# Binding the CheX Helical Face: A Mutation-by-Mutation Workshop

The target is the CheX protein from Rhodobacterales, possibly a single domain of it. CheX proteins are known from bacterial chemotaxis, where they remove phosphate from the signalling protein CheY.

Target sequence: MMTITYKLPGHLDSAVAAPLASELTDRCGQPICIDAGEVTFVGTLPLQILVAARKQWAEDEQSFQIAPLSQAFVASVEGLGVSLQDINATDTGLAAGEGRA

The binder is an 81-residue minibinder, and its starting version is the first incumbent.

Starting binder sequence: MKGKILDIAIRVQKRLLLEVLSELKDPGPSSEIWAKILRILLKWIDIIEEALKSGETEEEIEEKVEEEASEELEEIIEEAQ

Predicted structure:
């Protein structure tokens, strides 16, 4: 089964929540890896959609992960009180140097 | 079963956002209030998922969410004032 990649836009504000939900709905039914490496901000409404997507993929018994992560993504999510585990976001790319020179 | 959790989540999000904005005019929700709103939104994701597994219809889930959201939003608005 081929894992698709979906790259998040850099600025995830309230206006992005509905388009994000639509994009993820279109990709349901197959394993997904969400690239958050260029994210500069995550607002409350897009974050709720990411949590909903994680639950949707779990219901469909399909792999869902968010990697790599930017520092801003991590700061936004944790600043809103959501653990990275809640959205299956792993810092393997963050710590392992997606930005290594 | 295409994207039902996501479909319900975005509809609930839009309703909660409209109710909050109608009650909190200027300066709008603070970051502290937004954090409380997120907790409600996350709770609803769990409820939606569980209700779908139990065979509830989207209409039944949305009705349940509307009833509970009204109570929780009143508490948040009171705390913000």

The site is mostly a helical face of the target. Small residues (Ala17, Ala18, Ala21, Ala52) sit among greasy ones (Leu24, Leu45, Leu47, Val51, Leu80). Thr44, Gln48 and Gln56 add polar spots, while Lys55 and Glu59 bring opposite charges. Two binder helices cover this face.

Every structure and every verdict on binding here is computed, not measured at the bench.

## L38Y and L42A

Q: Good or bad for binding: L38Y with L42A?

A: Bad, by prediction, so the incumbent stays. Both positions are on the binder's second helix. Leu38 packs on target Thr44, Leu47, Gln48, Leu80 and Val82, and Tyr38 keeps all of these but Leu80. Leu42 packs on Val51, while Ala42 has no steady contact. Alanine is probably too short to reach, though the mutant doesn't show which mutation costs more.

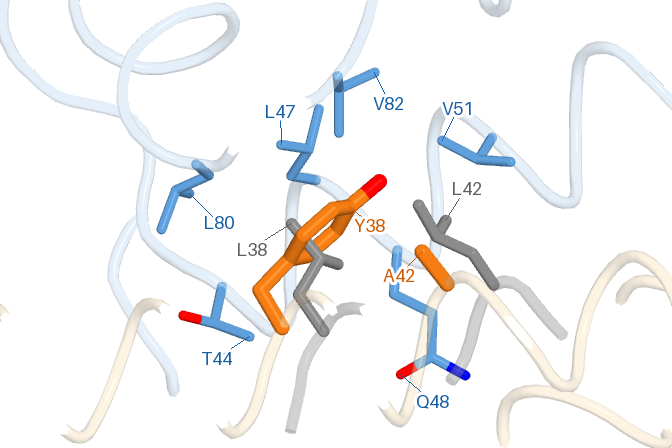
Close-up of L38Y and L42A, with the old side chains gray, the new ones orange, and target residues including Thr44, Gln48, Val51 and Leu80 blue. These views use one predicted model apiece and draw its polar contacts as dashes; a bond that most other predictions lack is treated as absent in the text.

## K4A and I45V

Q: Real talk: are K4A and I45V bad news for binding?

A: No, good news: predicted binding rises, and this mutant becomes the incumbent. On the first helix, Lys4 meets target Gln56 only through a backbone hydrogen bond, which Ala4 keeps. On the second, Val45 packs on Gln48, Ala52 and Lys55 just as Ile45 does. Leu38 meanwhile loses Leu47, Gln48 and Val82, so the contacts don't explain the gain.

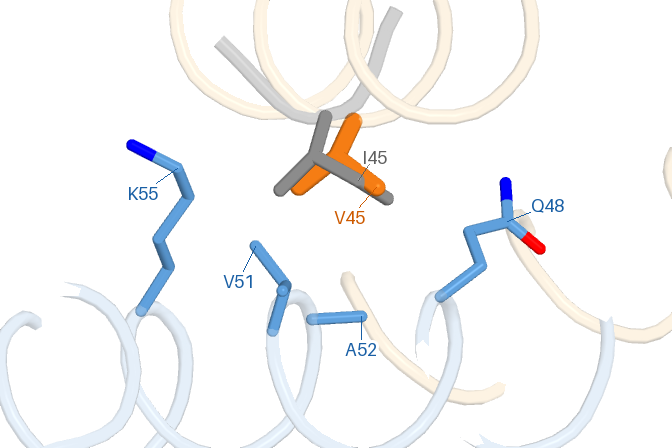
Close-up of I45V, with target residues Gln48, Val51, Ala52 and Lys55.

## Q13V and L38F

Q: Would the Q13V and L38F variant hurt the binder's grip on the target?

A: Yes, it is predicted to weaken binding severely, and the incumbent stays. Gln13, on the first helix, packs on target Leu45, and its side chain hydrogen-bonds to Leu45's backbone and to Gln48. Leu38 packs on Thr44 and Leu80. With both mutations, the model no longer settles on a docked arrangement. Valine can't make glutamine's hydrogen bonds, a likely part of the problem, but Phe38 may share the blame.

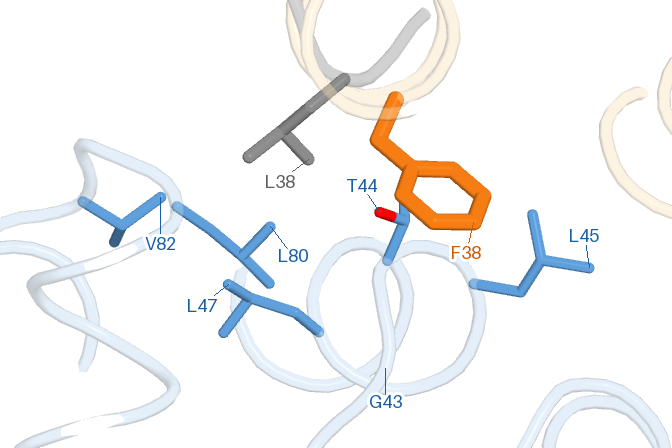
Close-up of L38F, laid onto the earlier design's pose, with target residues including Thr44, Leu47, Leu80 and Val82.

## M1S, K14Q and E49A

Q: Say we engineer M1S, K14Q and E49A into the binder. Gain, loss, or no real change in binding?

A: Gain, by prediction, and all three mutations carry forward in the new incumbent. Residue 1 has no steady contact before or after, and residue 14 only grazes target Ala18 either way. On the second helix, Glu49 forms a salt bridge with Lys55 but sits near Glu59, which has the same charge. Ala49 gives up the bridge and still packs on Lys55. Relief from that repulsion may help, though the three mutations aren't separated.

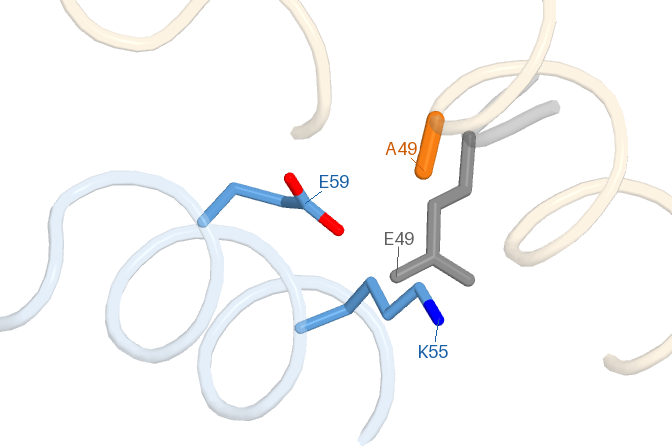
Close-up of E49A, with target residues Lys55 and Glu59.

## Q13L and R39M

Q: Good or bad for binding: Q13L with R39M?

A: Bad, and by a wide predicted margin, so the incumbent stays. Leu13 loses Gln13's hydrogen bonds to target Gln48 and the Leu45 backbone, along with its packing on Leu45, and only grazes Gln48. Residue 39, on the second helix, has no steady contact before or after. The likely trouble is that leucine can't hydrogen-bond through its side chain.

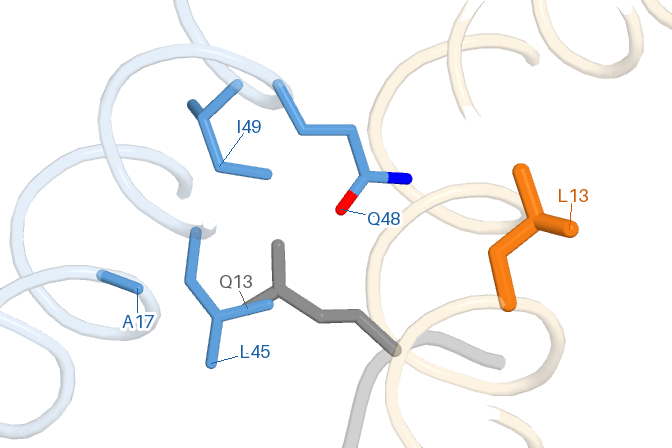
Close-up of Q13L, with target residues Ala17, Leu45, Gln48 and Ile49.

## L41Q and V45K

Q: Real talk: are L41Q and V45K bad news for binding?

A: Yes, predicted binding suffers heavily, and the incumbent stays. Both residues are on the second helix. Leu41 packs on target Gln48 and has a backbone hydrogen bond to it, while Val45 packs on Gln48, Ala52 and Lys55. The mutant has no dependable docked structure. Lys45 would bring a positive charge close to Lys55, a plausible source of repulsion, but L41Q could matter as much.

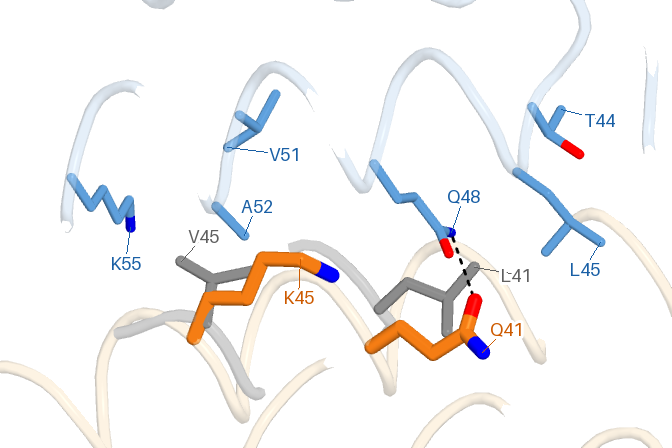
Close-up of V45K and L41Q, with target residues including Gln48, Ala52 and Lys55.

## L6N, L38N and L42F

Q: Would the L6N, L38N and L42F variant hurt the binder's grip on the target?

A: Yes, it is expected to weaken binding drastically, leaving the incumbent in place. On the first helix, Leu6 packs on target Leu24, Ala52, Ala53 and Gln56. On the second, Leu38 covers Thr44, Gln48 and Leu80, and Leu42 covers Gln48 and Val51. The mutant's placement on the target can't be trusted. Two polar asparagines probably suit these greasy contacts poorly, though the role of Phe42 is unclear.

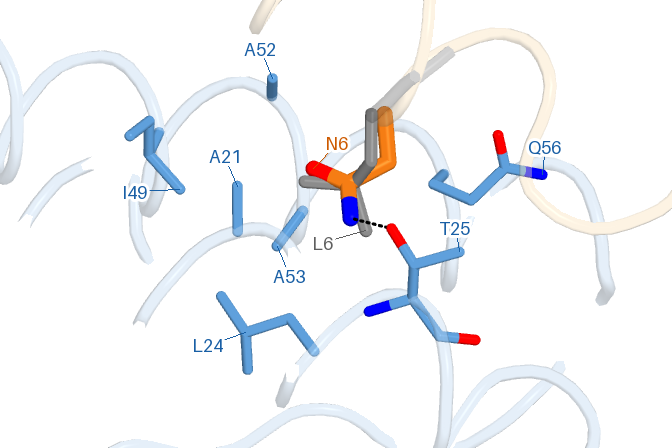
Close-up of L6N, with target residues including Leu24, Ala52, Ala53 and Gln56.

## K2E, L38A and D46E

Q: Say we engineer K2E, L38A and D46E into the binder. Gain, loss, or no real change in binding?

A: Loss, and a large one by prediction; the incumbent stays. Lys2, in the loop before the first helix, packs on target Asp26 and Cys28 and hydrogen-bonds to Asp26's backbone. Glu2 has no steady contact. Ala38 keeps Thr44 and Leu80 but drops Gln48. On the second helix, Glu46 keeps Asp46's salt bridge with Lys55 and also packs on it. A negative Glu2 near Asp26 is probably unfavorable, but the shares of blame are unknown.

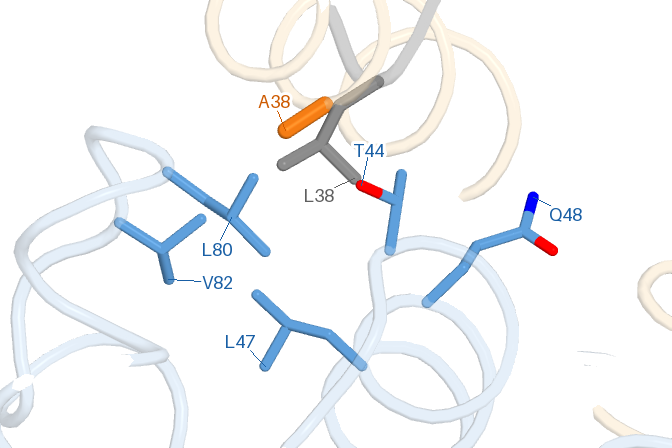
Close-up of L38A, with target residues Thr44, Leu47, Gln48, Leu80 and Val82.

## L6W and D7T

Q: Good or bad for binding: L6W with D7T?

A: Bad, with a steep predicted drop, so the incumbent stays. Trp6 touches more of the target than Leu6 does, adding Ala21, Thr25, Cys28 and Ile49 while losing Ala53. Next to it, Thr7 loses Asp7's faint touch on Thr25. Ile5 also loses Lys55 and Gln56, and Ile10 loses Ala17. The large tryptophan may crowd its neighbors out of place, so extra contacts at one position needn't mean a better fit.

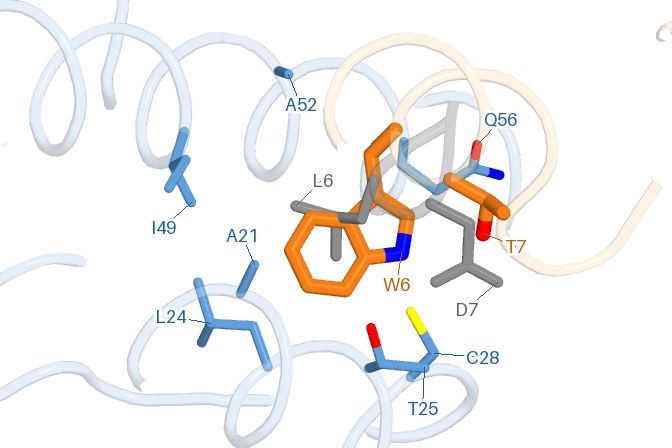
Close-up of L6W and D7T, with target residues including Leu24, Thr25, Cys28 and Ala52.

## Q13L and W34F

Q: Real talk: are Q13L and W34F bad news for binding?

A: Yes, predicted binding falls sharply, and the incumbent stays. Leu13 again loses the hydrogen bonds and the Leu45 packing, keeping only a light touch on target Gln48. On the second helix, Trp34 packs on Thr44 and Leu45, while Phe34 just grazes Thr44. Phenylalanine is smaller and probably covers less here, but the two mutations can't be told apart.

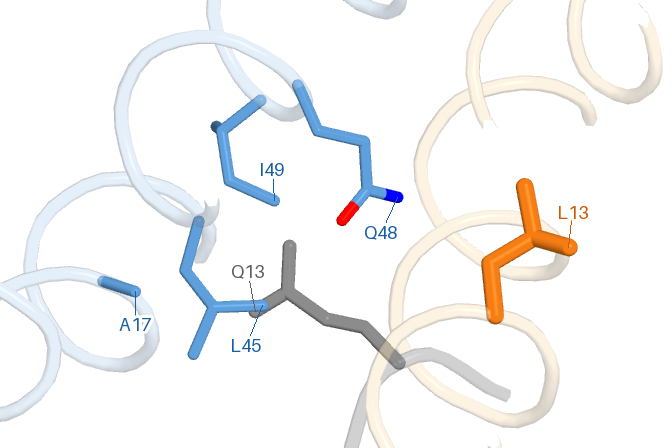
Close-up of Q13L, with target residues Ala17, Leu45, Gln48 and Ile49.

## I5T and V45Q

Q: Would the I5T and V45Q variant hurt the binder's grip on the target?

A: Yes, it is predicted to weaken binding greatly, and the incumbent stays. Ile5, on the first helix, packs on target Lys55, Gln56 and Glu59. Thr5 trades that packing for a hydrogen bond to Glu59 and keeps the backbone one to Gln56. Gln45 gains hydrogen bonds to Gln48 and Lys55 and still packs on Ala52 and Lys55. The new polar contacts probably don't repay the lost greasy ones.

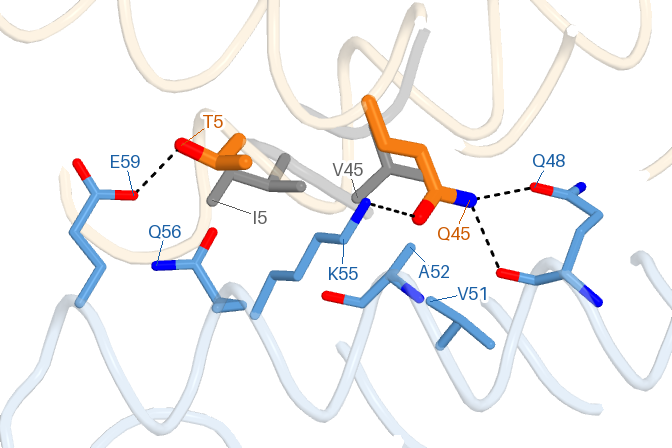
Close-up of V45Q and I5T, with target residues including Gln48, Lys55, Gln56 and Glu59.

## L6T, D7E and L41Q

Q: Say we engineer L6T, D7E and L41Q into the binder. Gain, loss, or no real change in binding?

A: Loss, predicted to be large, and the incumbent stays. Leu6 packs on target Leu24, Ala52, Ala53 and Gln56, Asp7 lightly touches Thr25, and Leu41 packs on Gln48. The mutant leaves the model without a clear way to dock. Thr6 and Gln41 are both more polar than leucine, which probably hurts, but no single mutation can be blamed.

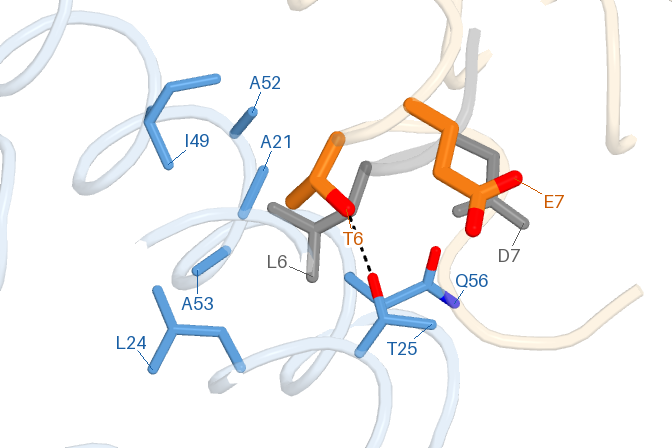
Close-up of L6T and D7E, with target residues including Leu24, Thr25, Ala52 and Gln56.

## Q14F and L38H

Q: Good or bad for binding: Q14F with L38H?

A: Bad, by prediction, and the incumbent stays. Phe14 packs on target Leu45, where Gln14 only grazes Ala18. His38 keeps Thr44, Gln48 and Leu80, and adds Val82 and a hydrogen bond to Thr44. Yet Ile10 loses Ala17 and Ala18, and Gln13 loses its hydrogen bond to Leu45's backbone. Bulky Phe14 may disturb these first-helix neighbors.

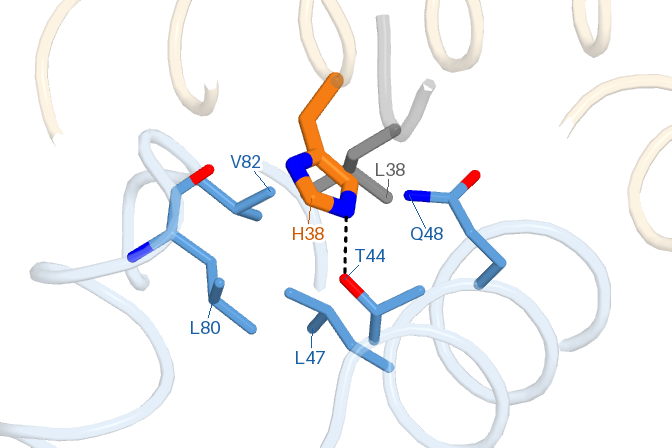
Close-up of L38H, with target residues Thr44, Leu47, Gln48, Leu80 and Val82.

## L17R and A35M

Q: Real talk: are L17R and A35M bad news for binding?

A: No, good news: predicted binding improves, and this mutant is the new incumbent. At the end of the first helix, Arg17 keeps Leu17's packing on target Leu45 and adds Ser14. On the second, Met35 packs on Leu80, where Ala35 has no steady contact. Asp7 also gains a hydrogen bond to Thr25. The longer side chains probably help by reaching more of the target, though the two mutations aren't separated.

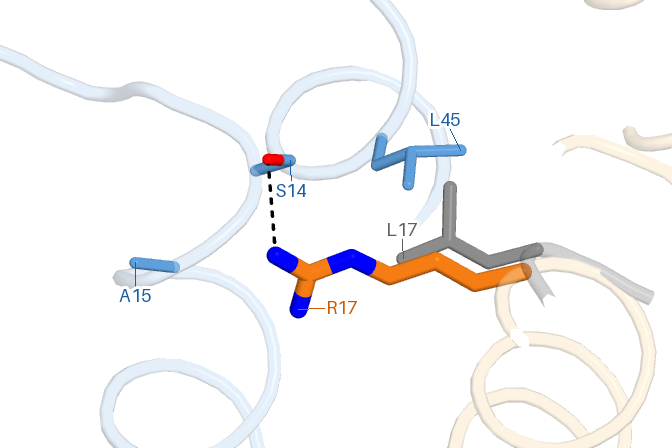
Close-up of L17R, with target residues Ser14, Ala15 and Leu45.

## Q14F and L38H, with Arg17 and Met35 in place

Q: Would the Q14F and L38H variant hurt this newer incumbent's grip on the target?

A: Yes, it is predicted to weaken binding, so the incumbent stays. Phe14 packs on target Ala17, Ala18 and Leu45. His38 hydrogen-bonds to Gln48 and to Leu80's backbone but loses its packing on Leu47. Elsewhere, Lys2 loses Cys28, Asp7 loses its hydrogen bond to Thr25, and Ile10 loses Ala17. The gains at the mutated positions may be offset by these losses.

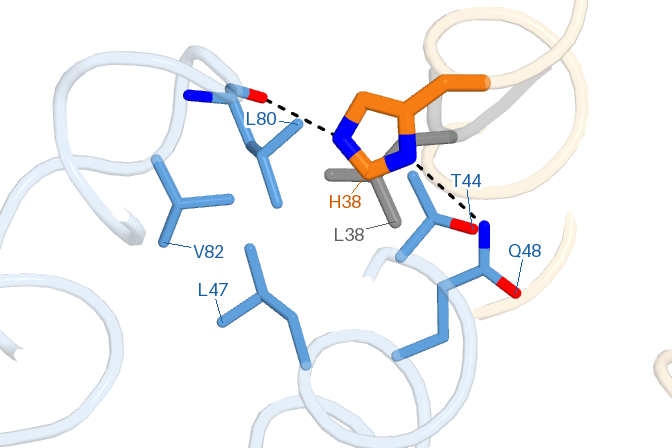
Close-up of L38H, with target residues Thr44, Leu47, Gln48, Leu80 and Val82.

## D7K and Q14F

Q: Say we engineer D7K and Q14F into the binder. Gain, loss, or no real change in binding?

A: Loss, and a heavy one by prediction; the incumbent stays. Asp7 hydrogen-bonds to target Thr25, whereas Lys7 only packs on it. Phe14 has no steady contact, and Leu41's backbone hydrogen bond to Gln48 disappears. Swapping a negative side chain for a longer, positive one probably suits this spot poorly, but Phe14 may contribute.

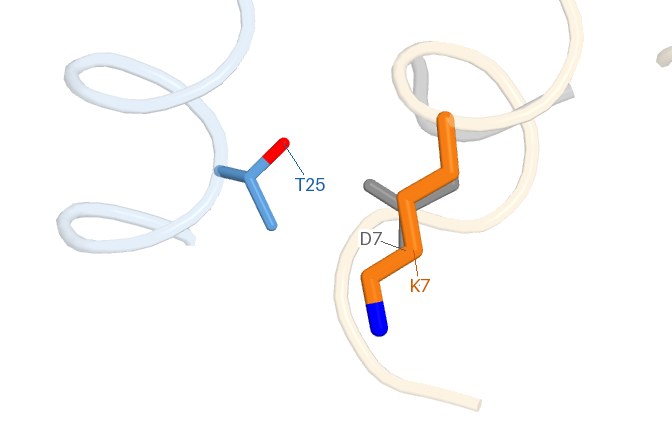
Close-up of D7K, with target residue Thr25.

## Q13L and D46G

Q: Good or bad for binding: Q13L with D46G?

A: Bad, with a large predicted loss, and the incumbent stays. Gln13 hydrogen-bonds to target Gln48 and Leu45's backbone, and Asp46 forms a salt bridge with Lys55. The mutant yields no reliable docked model. Neither replacement side chain can make those polar contacts, which probably matters, though the mutations aren't separated.

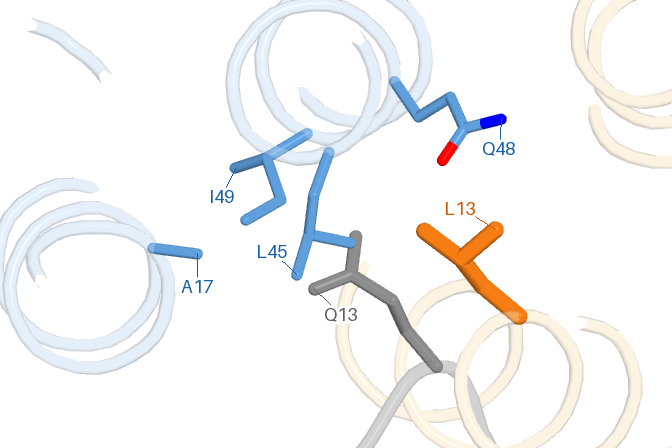
Close-up of Q13L, with target residues Ala17, Leu45, Gln48 and Ile49.

## The Best Design

The overall best is the incumbent carrying M1S, K4A, K14Q, L17R, A35M, I45V and E49A. It is predicted to bind far better than the starting design.

Final binder sequence: SKGAILDIAIRVQQRLRLEVLSELKDPGPSSEIWMKILRILLKWVDIIAEALKSGETEEEIEEKVEEEASEELEEIIEEAQ

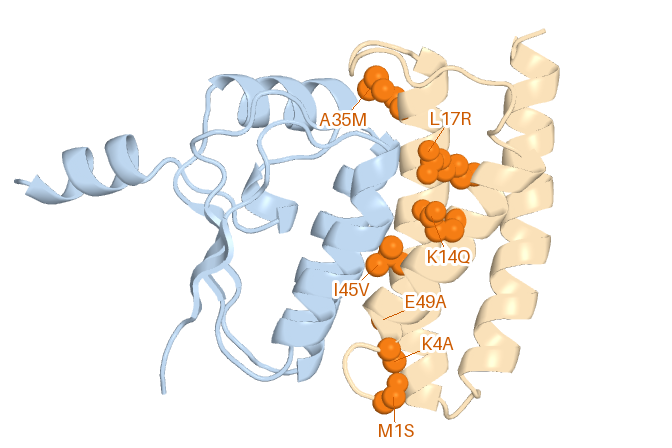
The whole final complex, with the target pale blue, the binder pale orange, and side chains that differ from the start shown as orange spheres.

## What This Target Wants from a Binder

The predictions favor a greasy core with a few well-placed polar contacts. On the first helix, they favor leucine at 6, against target Leu24, Ala52 and Ala53; asparagine, threonine and tryptophan all appear in much weaker mutants. Isoleucine at 5 looks better than threonine, and Ile10 fills the alanine-lined patch, though no mutation tests it.

Gln13 has the most consistent case. Every mutant replacing it with valine or leucine falls far behind, always with a second mutation present. A side chain that can hydrogen-bond to Gln48 and Leu45's backbone seems wanted there. Asp7 also looks worth keeping near Thr25, and phenylalanine at 14 is best avoided, with the same caution about paired mutations.

On the second helix, leucine is favored at 38, 41 and 42, and tryptophan at 34. Position 45 suits a compact greasy side chain such as valine, while lysine and glutamine there accompany large losses. Asp46 offers Lys55 a salt bridge, and alanine is acceptable at 49, close to Glu59. Arg17 and Met35 arrive together in a better mutant, so longer side chains at those edges look promising, but their separate value is unknown.

The broader lesson is to judge the whole interface: a mutation can add contacts at its own position while the predicted binding gets worse.